Biochemist: The target is an HtrA protease/chaperone from Rubrobacteraceae, possibly a single domain of it: MPSEVAWRVAGALEERGSVKRGYLGILSQPVHLPSAQSAGLGEGRGGLLVVGVEDGSPAGKGGMLLGDILVSLDATPVADTDELQALLTGGRVGREVPVDVVRGGELQTLRVTIGERG

The starting minibinder is: QYIFIDPKNGLVMAQDKDGNTYTVLVTPQNILNVVGPSGLLMIIRPNVEFDKDAKMSARIDKDGTLRVEIRMKSGIITVEVTKNDVVEWKFKPN

A model of the two together, with the target as the first chain:
């Protein structure tokens, strides 16, 4: 499958024992944002188009919606699922962080409490 | 070549035989996001309500154009996306 169809629920990969896994609960597709669709974020910006939100998830509770394009988590740009995965393993479990999305062509900042997945 | 349709989430994803990829996503806010080979091409506000029971269908024509139909109580939305990033759409009321 091409990389643009690879989706996953973001979480920490456990290695040699129990590690707290950050969890948002979205299915996403990497997308390129040309300047006309970037909501002023600049040409060449990438993001994650939300194509699924798991019921009861941190993303859903934080107000993320289908069609949002995730562009930043905790003030760090996100352009693909590997970047999101890395940010979620970064010790943010239980923290409320700003999540920037492009929604209907407009930039919005949501507050999302990062959850834990076992 | 494939076409994947998830009507619960309002999602059509497709890849033609040359590896070009396309996404059409209809949101609960009745916005269509159209993604073509070069990325997000268009955000459409058709001013019609998306039914949870809407029927979605899609095909890829011989020229590589993705054609999506969304059949609702109020009418039919048609979205066409070419491999050259051209988007056309219309709403035909019932």
């Amino acid at each position: 499958m091409p990389s643009e169809v690879a989706w996953r629920v973001a979480g920490a990969l456990e290695e040699r024992g129990s590690v707290k896994r950050g969890y948002l609960g979205i299915l996403s597709q990497p997308v390129h944002l040309p300047s006309a669709q970037s909501a002023g974020l600049g040409e060449g910006r990438g993001g994650l188009l939300v194509v699924g939100v798991e019921d009861g998830s941190p993303a859903g509770k934080g107000g993320m919606l289908l069609g949002d394009i995730l562009v930043s988590l905790d003030a760090t740009p996100v352009a693909d699922t590997d970047e999101l995965q890395a940010l979620l393993t970064g010790g943010r479990v239980g923290r409320e962080v700003p999540v920037d999305v492009v929604r209907g062509g407009e930039l919005q900042t949501l507050r999302v409490t990062i959850g834990e997945r076992g | 070549q494939y076409i994947f349709i998830d009507p619960k989430n309002g999602l059509v994803m497709a890849q033609d035989k040359d590896g070009n990829t396309y996404t059409v996503l209809v949101t609960p806010q009745n916005i269509l996001n159209v993604v073509g080979p070069s990325g997000l091409l268009m955000i459409i506000r058709p001013n019609v309500e998306f039914d949870k029971d809407a029927k979605m269908s899609a095909r890829i024509d011989k020229d590589g154009t993705l054609r999506v139909e969304i059949r609702m109580k109020s009418g039919i939305i048609t979205v066409e996306v070419t491999k050259n990033d051209v988007v056309e759409w219309k709403f035909k009321p019932n």

How does it sit?

Structural biologist: Its fifth strand pairs with a target strand, backbone to backbone, through binder Leu40 and target His32. Binder Leu11, Leu25 and Val35 rest against target Val51, Leu49 and Val31, while Arg45 hydrogen-bonds to the backbone of target Gly104. All the structures and effects here come from computation: they are plausible, but no measurement has checked them.

Biochemist: What happens if binder Tyr2 goes to Gln and Ile43 to Phe?

Structural biologist: That is predicted to strengthen binding greatly, making this variant the reference, the design to build on. Position 2 stays off the interface. Position 43, on the fifth strand, trades target Gly104 for Gln37. Binder Leu25 and Thr27 lose contacts, and the pairing with target His32 passes from Leu40 to Gly39 and Leu41. The larger ring may reseat the strand, though neither edit appears alone.

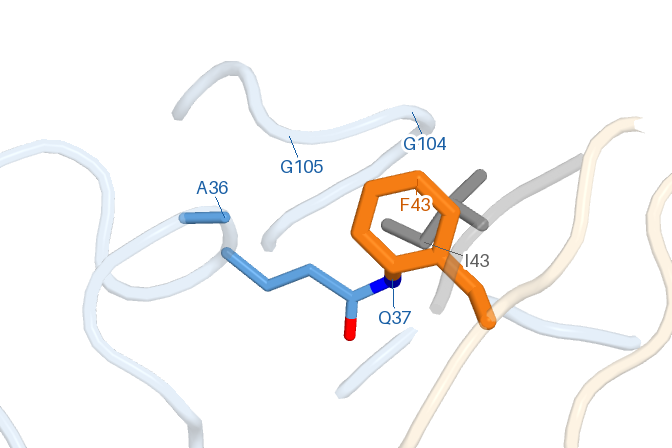
Binder Ile43 to Phe near target Gln37, Gly104 and Gly105, with the old side chain gray, the new one orange and target residues blue. Here and below, any dashes link polar atoms that lie close in one sampled model; the text counts only contacts that most of the models share.

Biochemist: And Leu11 to Ser with Gln15 to Tyr, on the second strand?

Structural biologist: These are expected to hurt, so both are dropped. Leucine covers target Val51, which small, polar serine only grazes, and position 15 stays out of contact. Lost hydrophobic burial probably outweighs a new salt bridge between binder Lys8 and target Asp55.

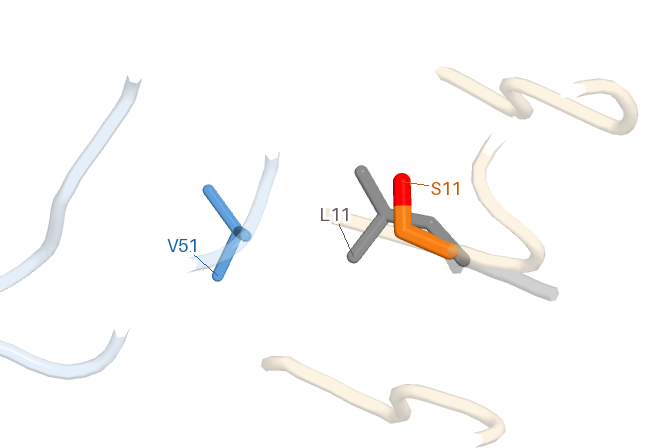
Binder Leu11 to Ser beside target Val51.

Biochemist: What about binder Gln29 to Tyr and Leu40 to Gln?

Structural biologist: The pair is predicted to strengthen binding and joins the reference. In its loop, glutamine merely brushes target Leu65, whereas tyrosine lies against Leu65, Gly67 and Arg103 and hydrogen-bonds to Gly67's backbone. Position 40 exchanges packing against target His32 and Pro34 for a hydrogen bond to His32's backbone. Either edit could account for the gain.

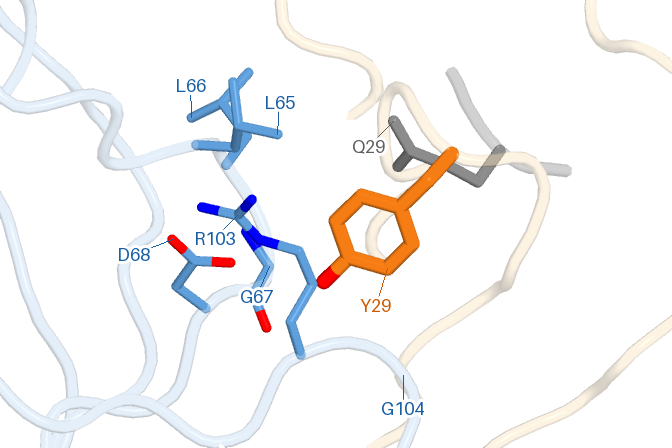
Binder Gln29 to Tyr among target Leu65, Gly67 and Arg103.

Biochemist: Suppose Asn33 goes to His and Gly39 to His.

Structural biologist: Predicted binding is about the same, and the reference stands. On the fourth strand, His33 keeps asparagine's contact with target Leu49 and its bond to Gly67's backbone, and also leans on Gly67. His39 preserves the strand pairing, which needs only backbone atoms. Binder Phe43 slips off target Ile69 and Gly105.

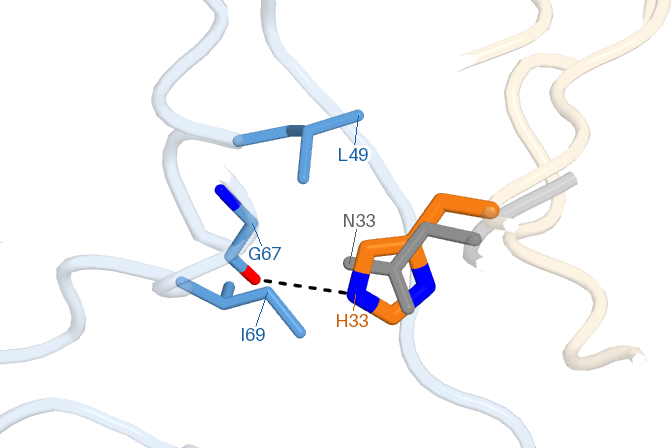
Binder Asn33 to His with target Leu49, Gly67 and Ile69.

Biochemist: How do Gln40 to Arg and Leu41 to Ala fare?

Structural biologist: They are expected to make little difference and aren't kept. Arginine lies along target His32 and Pro34 without glutamine's hydrogen bond. Alanine loses target Ile69 but retains Val31 and the backbone pairing. A new bond from binder Ser38 to target His32 may compensate.

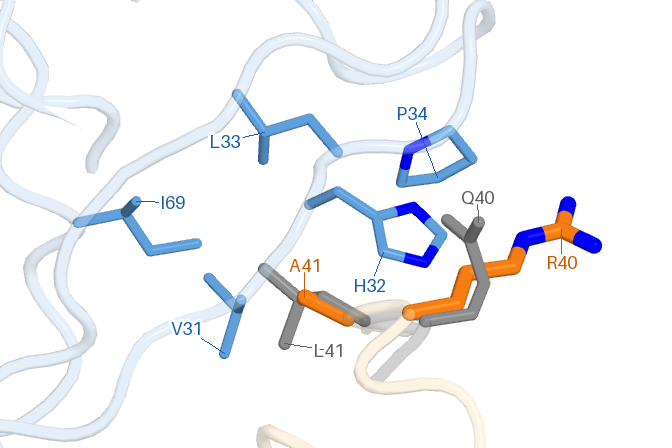
Binder Leu41 to Ala and Gln40 to Arg along target Val31, His32, Pro34 and Ile69.

Biochemist: What of Thr23 to Trp, Leu25 to Gly and Tyr29 to Arg?

Structural biologist: Together they are predicted to weaken binding sharply, so they are discarded. Trp23 touches target Leu49 and Gly67 but loses threonine's hydrogen bond to target Gln29. Gly25 gives up leucine's light contacts and may loosen the third strand. Arg29 leaves tyrosine's site for target Gly104 and a salt bridge with Glu106, which doesn't rescue the variant.

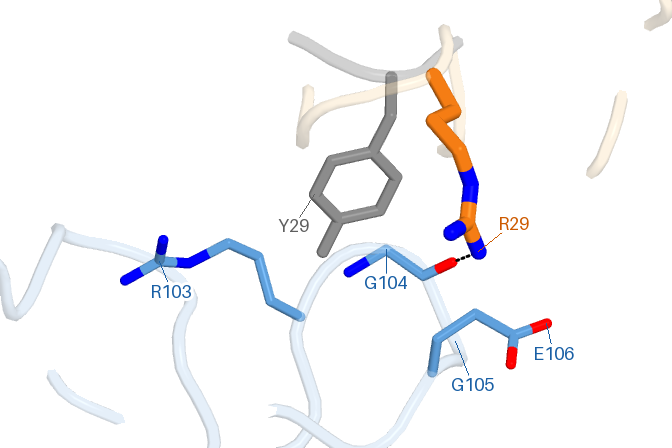
Binder Tyr29 to Arg near target Arg103, Gly104 and Glu106, with the old binder laid onto the new pose.

Biochemist: And binder Tyr29 to Gln, Ile31 to Met and Asn33 to His?

Structural biologist: This combination is expected to help and becomes the reference. The restored glutamine rests against target Arg103 and Gly104, leaving Leu65 and Gly67. Met31 touches target Gly104 as isoleucine did, and His33 keeps the bond to Gly67 while packing closer to it. Flexible methionine may fit the loop better, but the contacts don't clearly explain the gain.

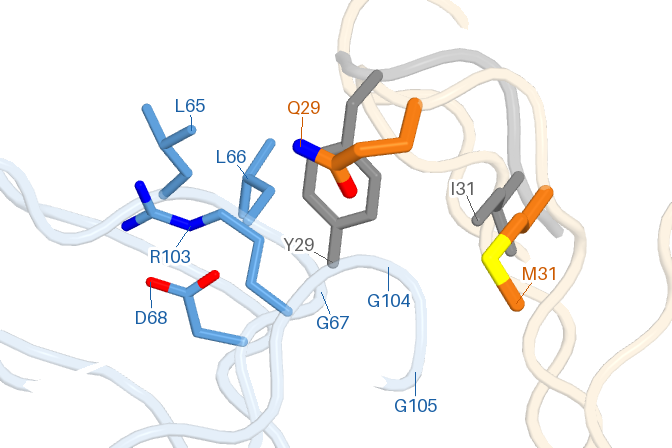
Binder Tyr29 to Gln and Ile31 to Met near target Leu65, Gly67, Arg103 and Gly104.

Biochemist: What do Leu41 to Phe and Arg45 to Leu do?

Structural biologist: They are expected to hurt badly, and neither stays. Leu41 nestles among target Val31, Pro34 and Ile69, and Arg45 bonds to Gly104's backbone. Neither replacement holds a contact, and the binder shifts. The ring may be too bulky for that site, and leucine's side chain cannot donate arginine's hydrogen bond.

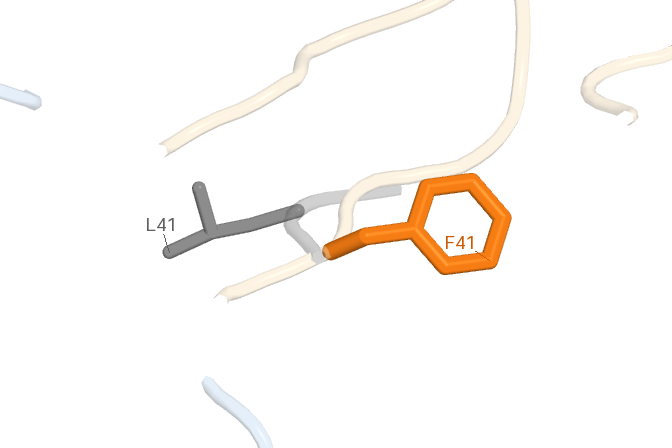
Binder Leu41 to Phe, with the old binder laid onto the new pose and no target residue near enough to draw.

Biochemist: How about Asn9 to Glu, Thr23 to Gln and Gln40 to Phe?

Structural biologist: Binding is predicted to weaken severely, with no reliable placement of the binder, so the reference stays. There, Asn9 touches target Leu66, Thr23 bonds to target Gln29, and Gln40 bonds to the backbone of target His32 and Leu33. Phenylalanine cannot make those bonds, and glutamate could put charge beside a leucine, but the cause is unresolved.

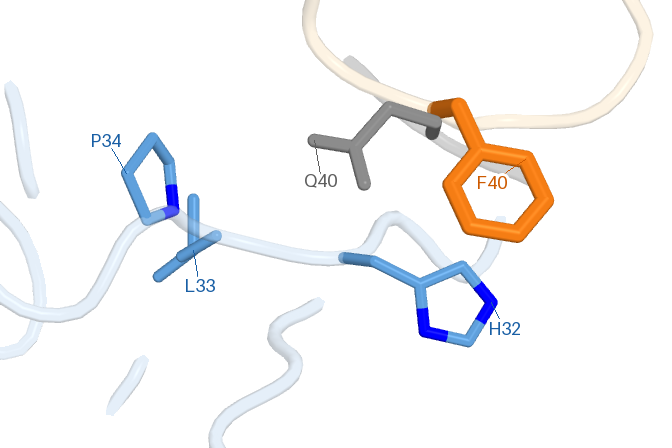
Binder Gln40 to Phe beside target His32, Leu33 and Pro34.

Biochemist: What follows from Gly39 to Trp and Phe43 to Leu?

Structural biologist: The variant is predicted to weaken binding and is set aside. Trp39 keeps the pairing and adds target Pro30. But where Phe43 spans target Pro34, Gln37, Ile69 and Gly105, leucine reaches only Gln37, suggesting it underfills the site. Binder Gln29 and Met31 also lose their hold on target Arg103 and Gly104, respectively.

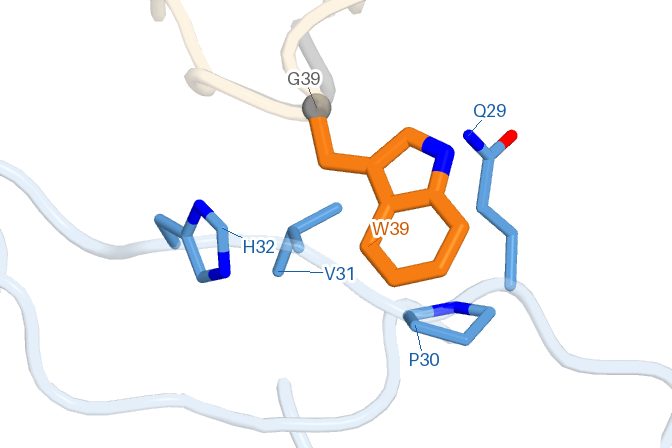
Binder Gly39 to Trp near target Pro30, Val31 and His32.

Biochemist: And Leu25 to Ala with Leu41 to Pro?

Structural biologist: A large loss of binding is predicted, with no dependable pose, so neither carries forward. Proline lacks the backbone NH used in strand pairing, so it probably disrupts position 41's link to target His32. Alanine may also forfeit Leu25's light contacts around target Leu49 and Leu66.

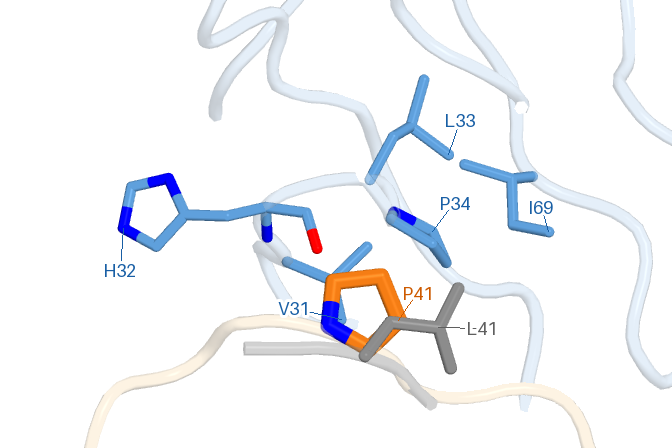
Binder Leu41 to Pro near target Val31, His32 and Ile69, with the variant laid onto the earlier design's pose.

Biochemist: What about His33 to Phe and Phe43 to Trp?

Structural biologist: These are expected to hurt, leaving the reference as it is. Phe33 still touches target Leu49 and Gly67 but cannot hydrogen-bond to Gly67. Trp43 bonds to target Gln37 and reaches Gly104, yet leaves Pro34 and Ile69. Larger rings apparently don't guarantee a better fit.

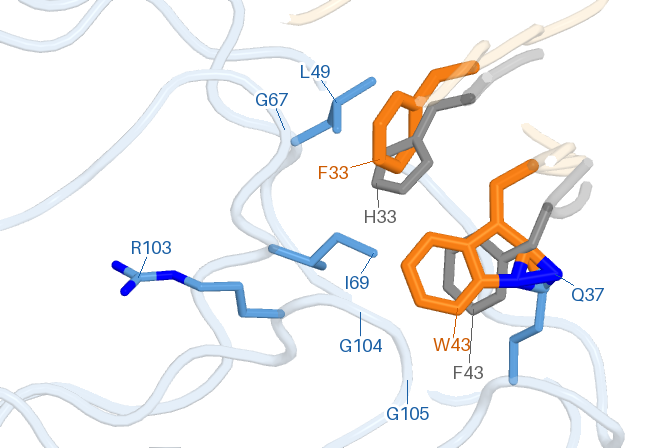
Binder Phe43 to Trp and His33 to Phe with target Gln37, Leu49, Gly67 and Ile69.

Biochemist: Where do Ser38 to Asn and Gly39 to Gln lead?

Structural biologist: Predicted binding hardly changes, so they aren't adopted. Loop position 38 skims target His32 either way. Gln39 keeps the backbone pairing and adds target Pro30, suggesting there is room here, although filling it brings no evident gain.

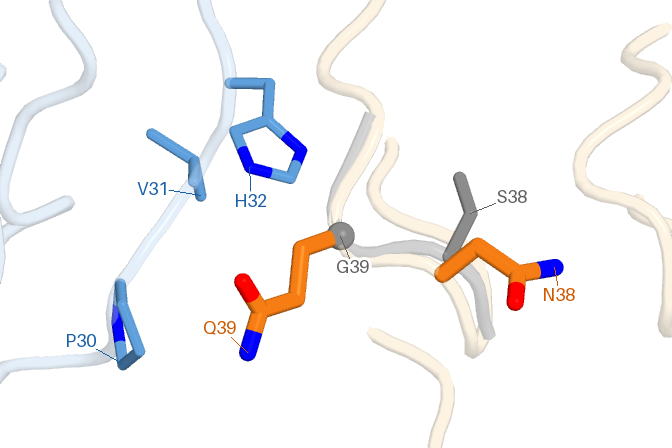
Binder Gly39 to Gln and Ser38 to Asn beside target Pro30, Val31 and His32.

Biochemist: And binder Met31 to Glu with Leu41 to Ser?

Structural biologist: That is expected to hurt greatly and is dropped. Glutamate scarcely reaches target Gly104. Serine bonds to the backbone of target His32 but loses leucine's packing and strand pairing, and the binder shifts. Since alanine is tolerated at 41, polarity may matter more than size, though Glu31 could share the blame.

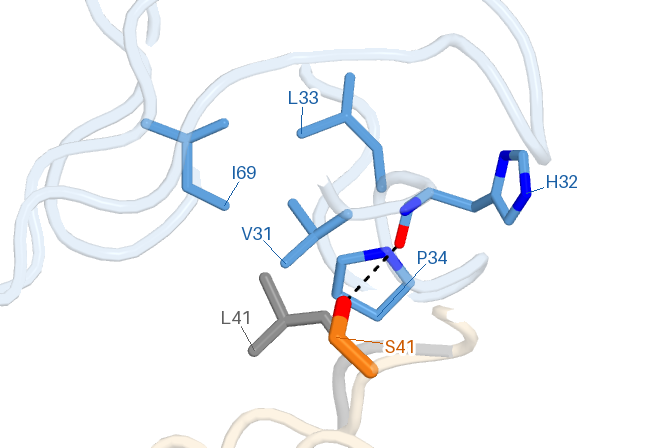
Binder Leu41 to Ser among target Val31, His32, Pro34 and Ile69.

Biochemist: What comes of Val35 to Ile, Gln40 to Met and Leu41 to Glu?

Structural biologist: They are predicted to weaken binding drastically, leaving no trustworthy pose, and are rejected. Binder Val35 and Leu41 normally share target Val31. Glutamate would bury a charge in that hydrophobic patch, a likely cause, while methionine would sacrifice Gln40's hydrogen bonds.

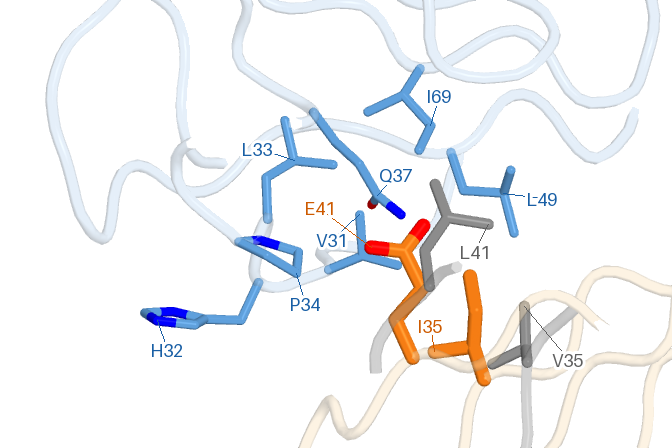
Binder Leu41 to Glu and Val35 to Ile near target Val31, Pro34, Leu49 and Ile69.

Biochemist: And Leu11 to Tyr with Leu25 to Arg?

Structural biologist: The pair is expected to hurt severely, and the binder's position becomes uncertain, so neither is kept. These leucines face the nonpolar surface of target Leu49, Val51 and Leu66. Tyrosine may crowd it, and arginine's charge probably suits it poorly.

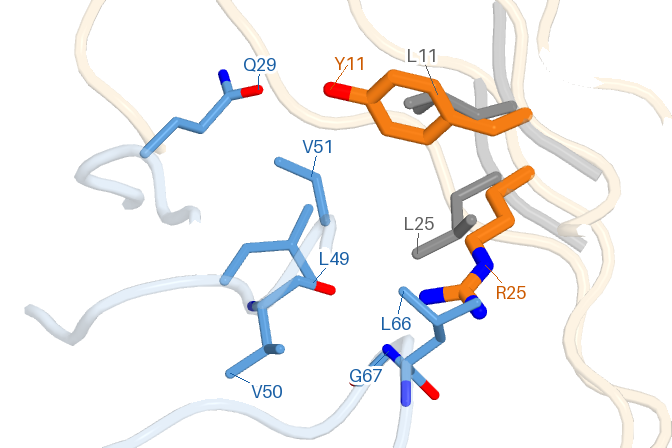
Binder Leu25 to Arg and Leu11 to Tyr near target Leu49, Val51 and Leu66, with the variant laid onto the earlier design's pose.

Biochemist: Which design comes out best overall?

Structural biologist: The one carrying Tyr2 to Gln, Ile31 to Met, Asn33 to His, Leu40 to Gln and Phe in place of Ile43. It has a confidently modelled interface and is predicted to bind far more strongly than the start.

Its sequence is: QQIFIDPKNGLVMAQDKDGNTYTVLVTPQNMLHVVGPSGQLMFIRPNVEFDKDAKMSARIDKDGTLRVEIRMKSGIITVEVTKNDVVEWKFKPN

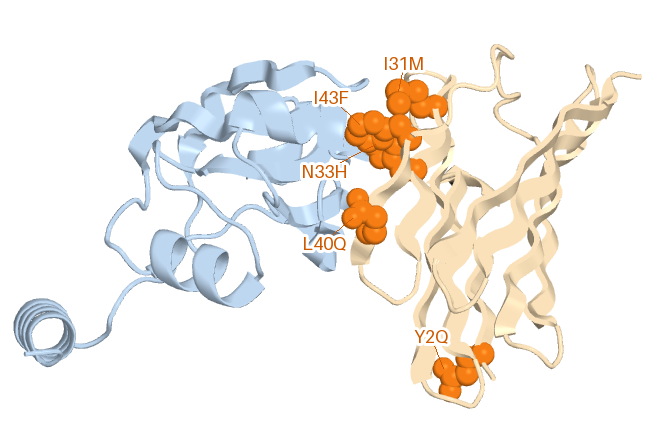
The whole final complex, with the target pale blue, the binder pale orange and side chains that differ from the start as orange spheres.

Biochemist: So what does this target want from a binder?

Structural biologist: The predictions favor a strand paired with target His32 through binder positions 39 and 41. Position 41 suits an aliphatic side chain against target Val31, and 43 suits phenylalanine spanning target Pro34, Gln37 and Ile69. Binder Thr23, His33, Gln40 and Arg45 supply hydrogen bonds, though 40 also tolerates arginine. Binder Leu11, Leu25 and Val35 face nonpolar surface, while Gln29 and Met31 meet the target around Gly104. Positions 38 and 39 look permissive.

Because the edits come in groups, the cautions are inferences: avoid proline, aromatic or polar residues at binder position 41, drastic size changes or charge at 11 and 25, and losing the hydrogen-bond donors at 33 and 45.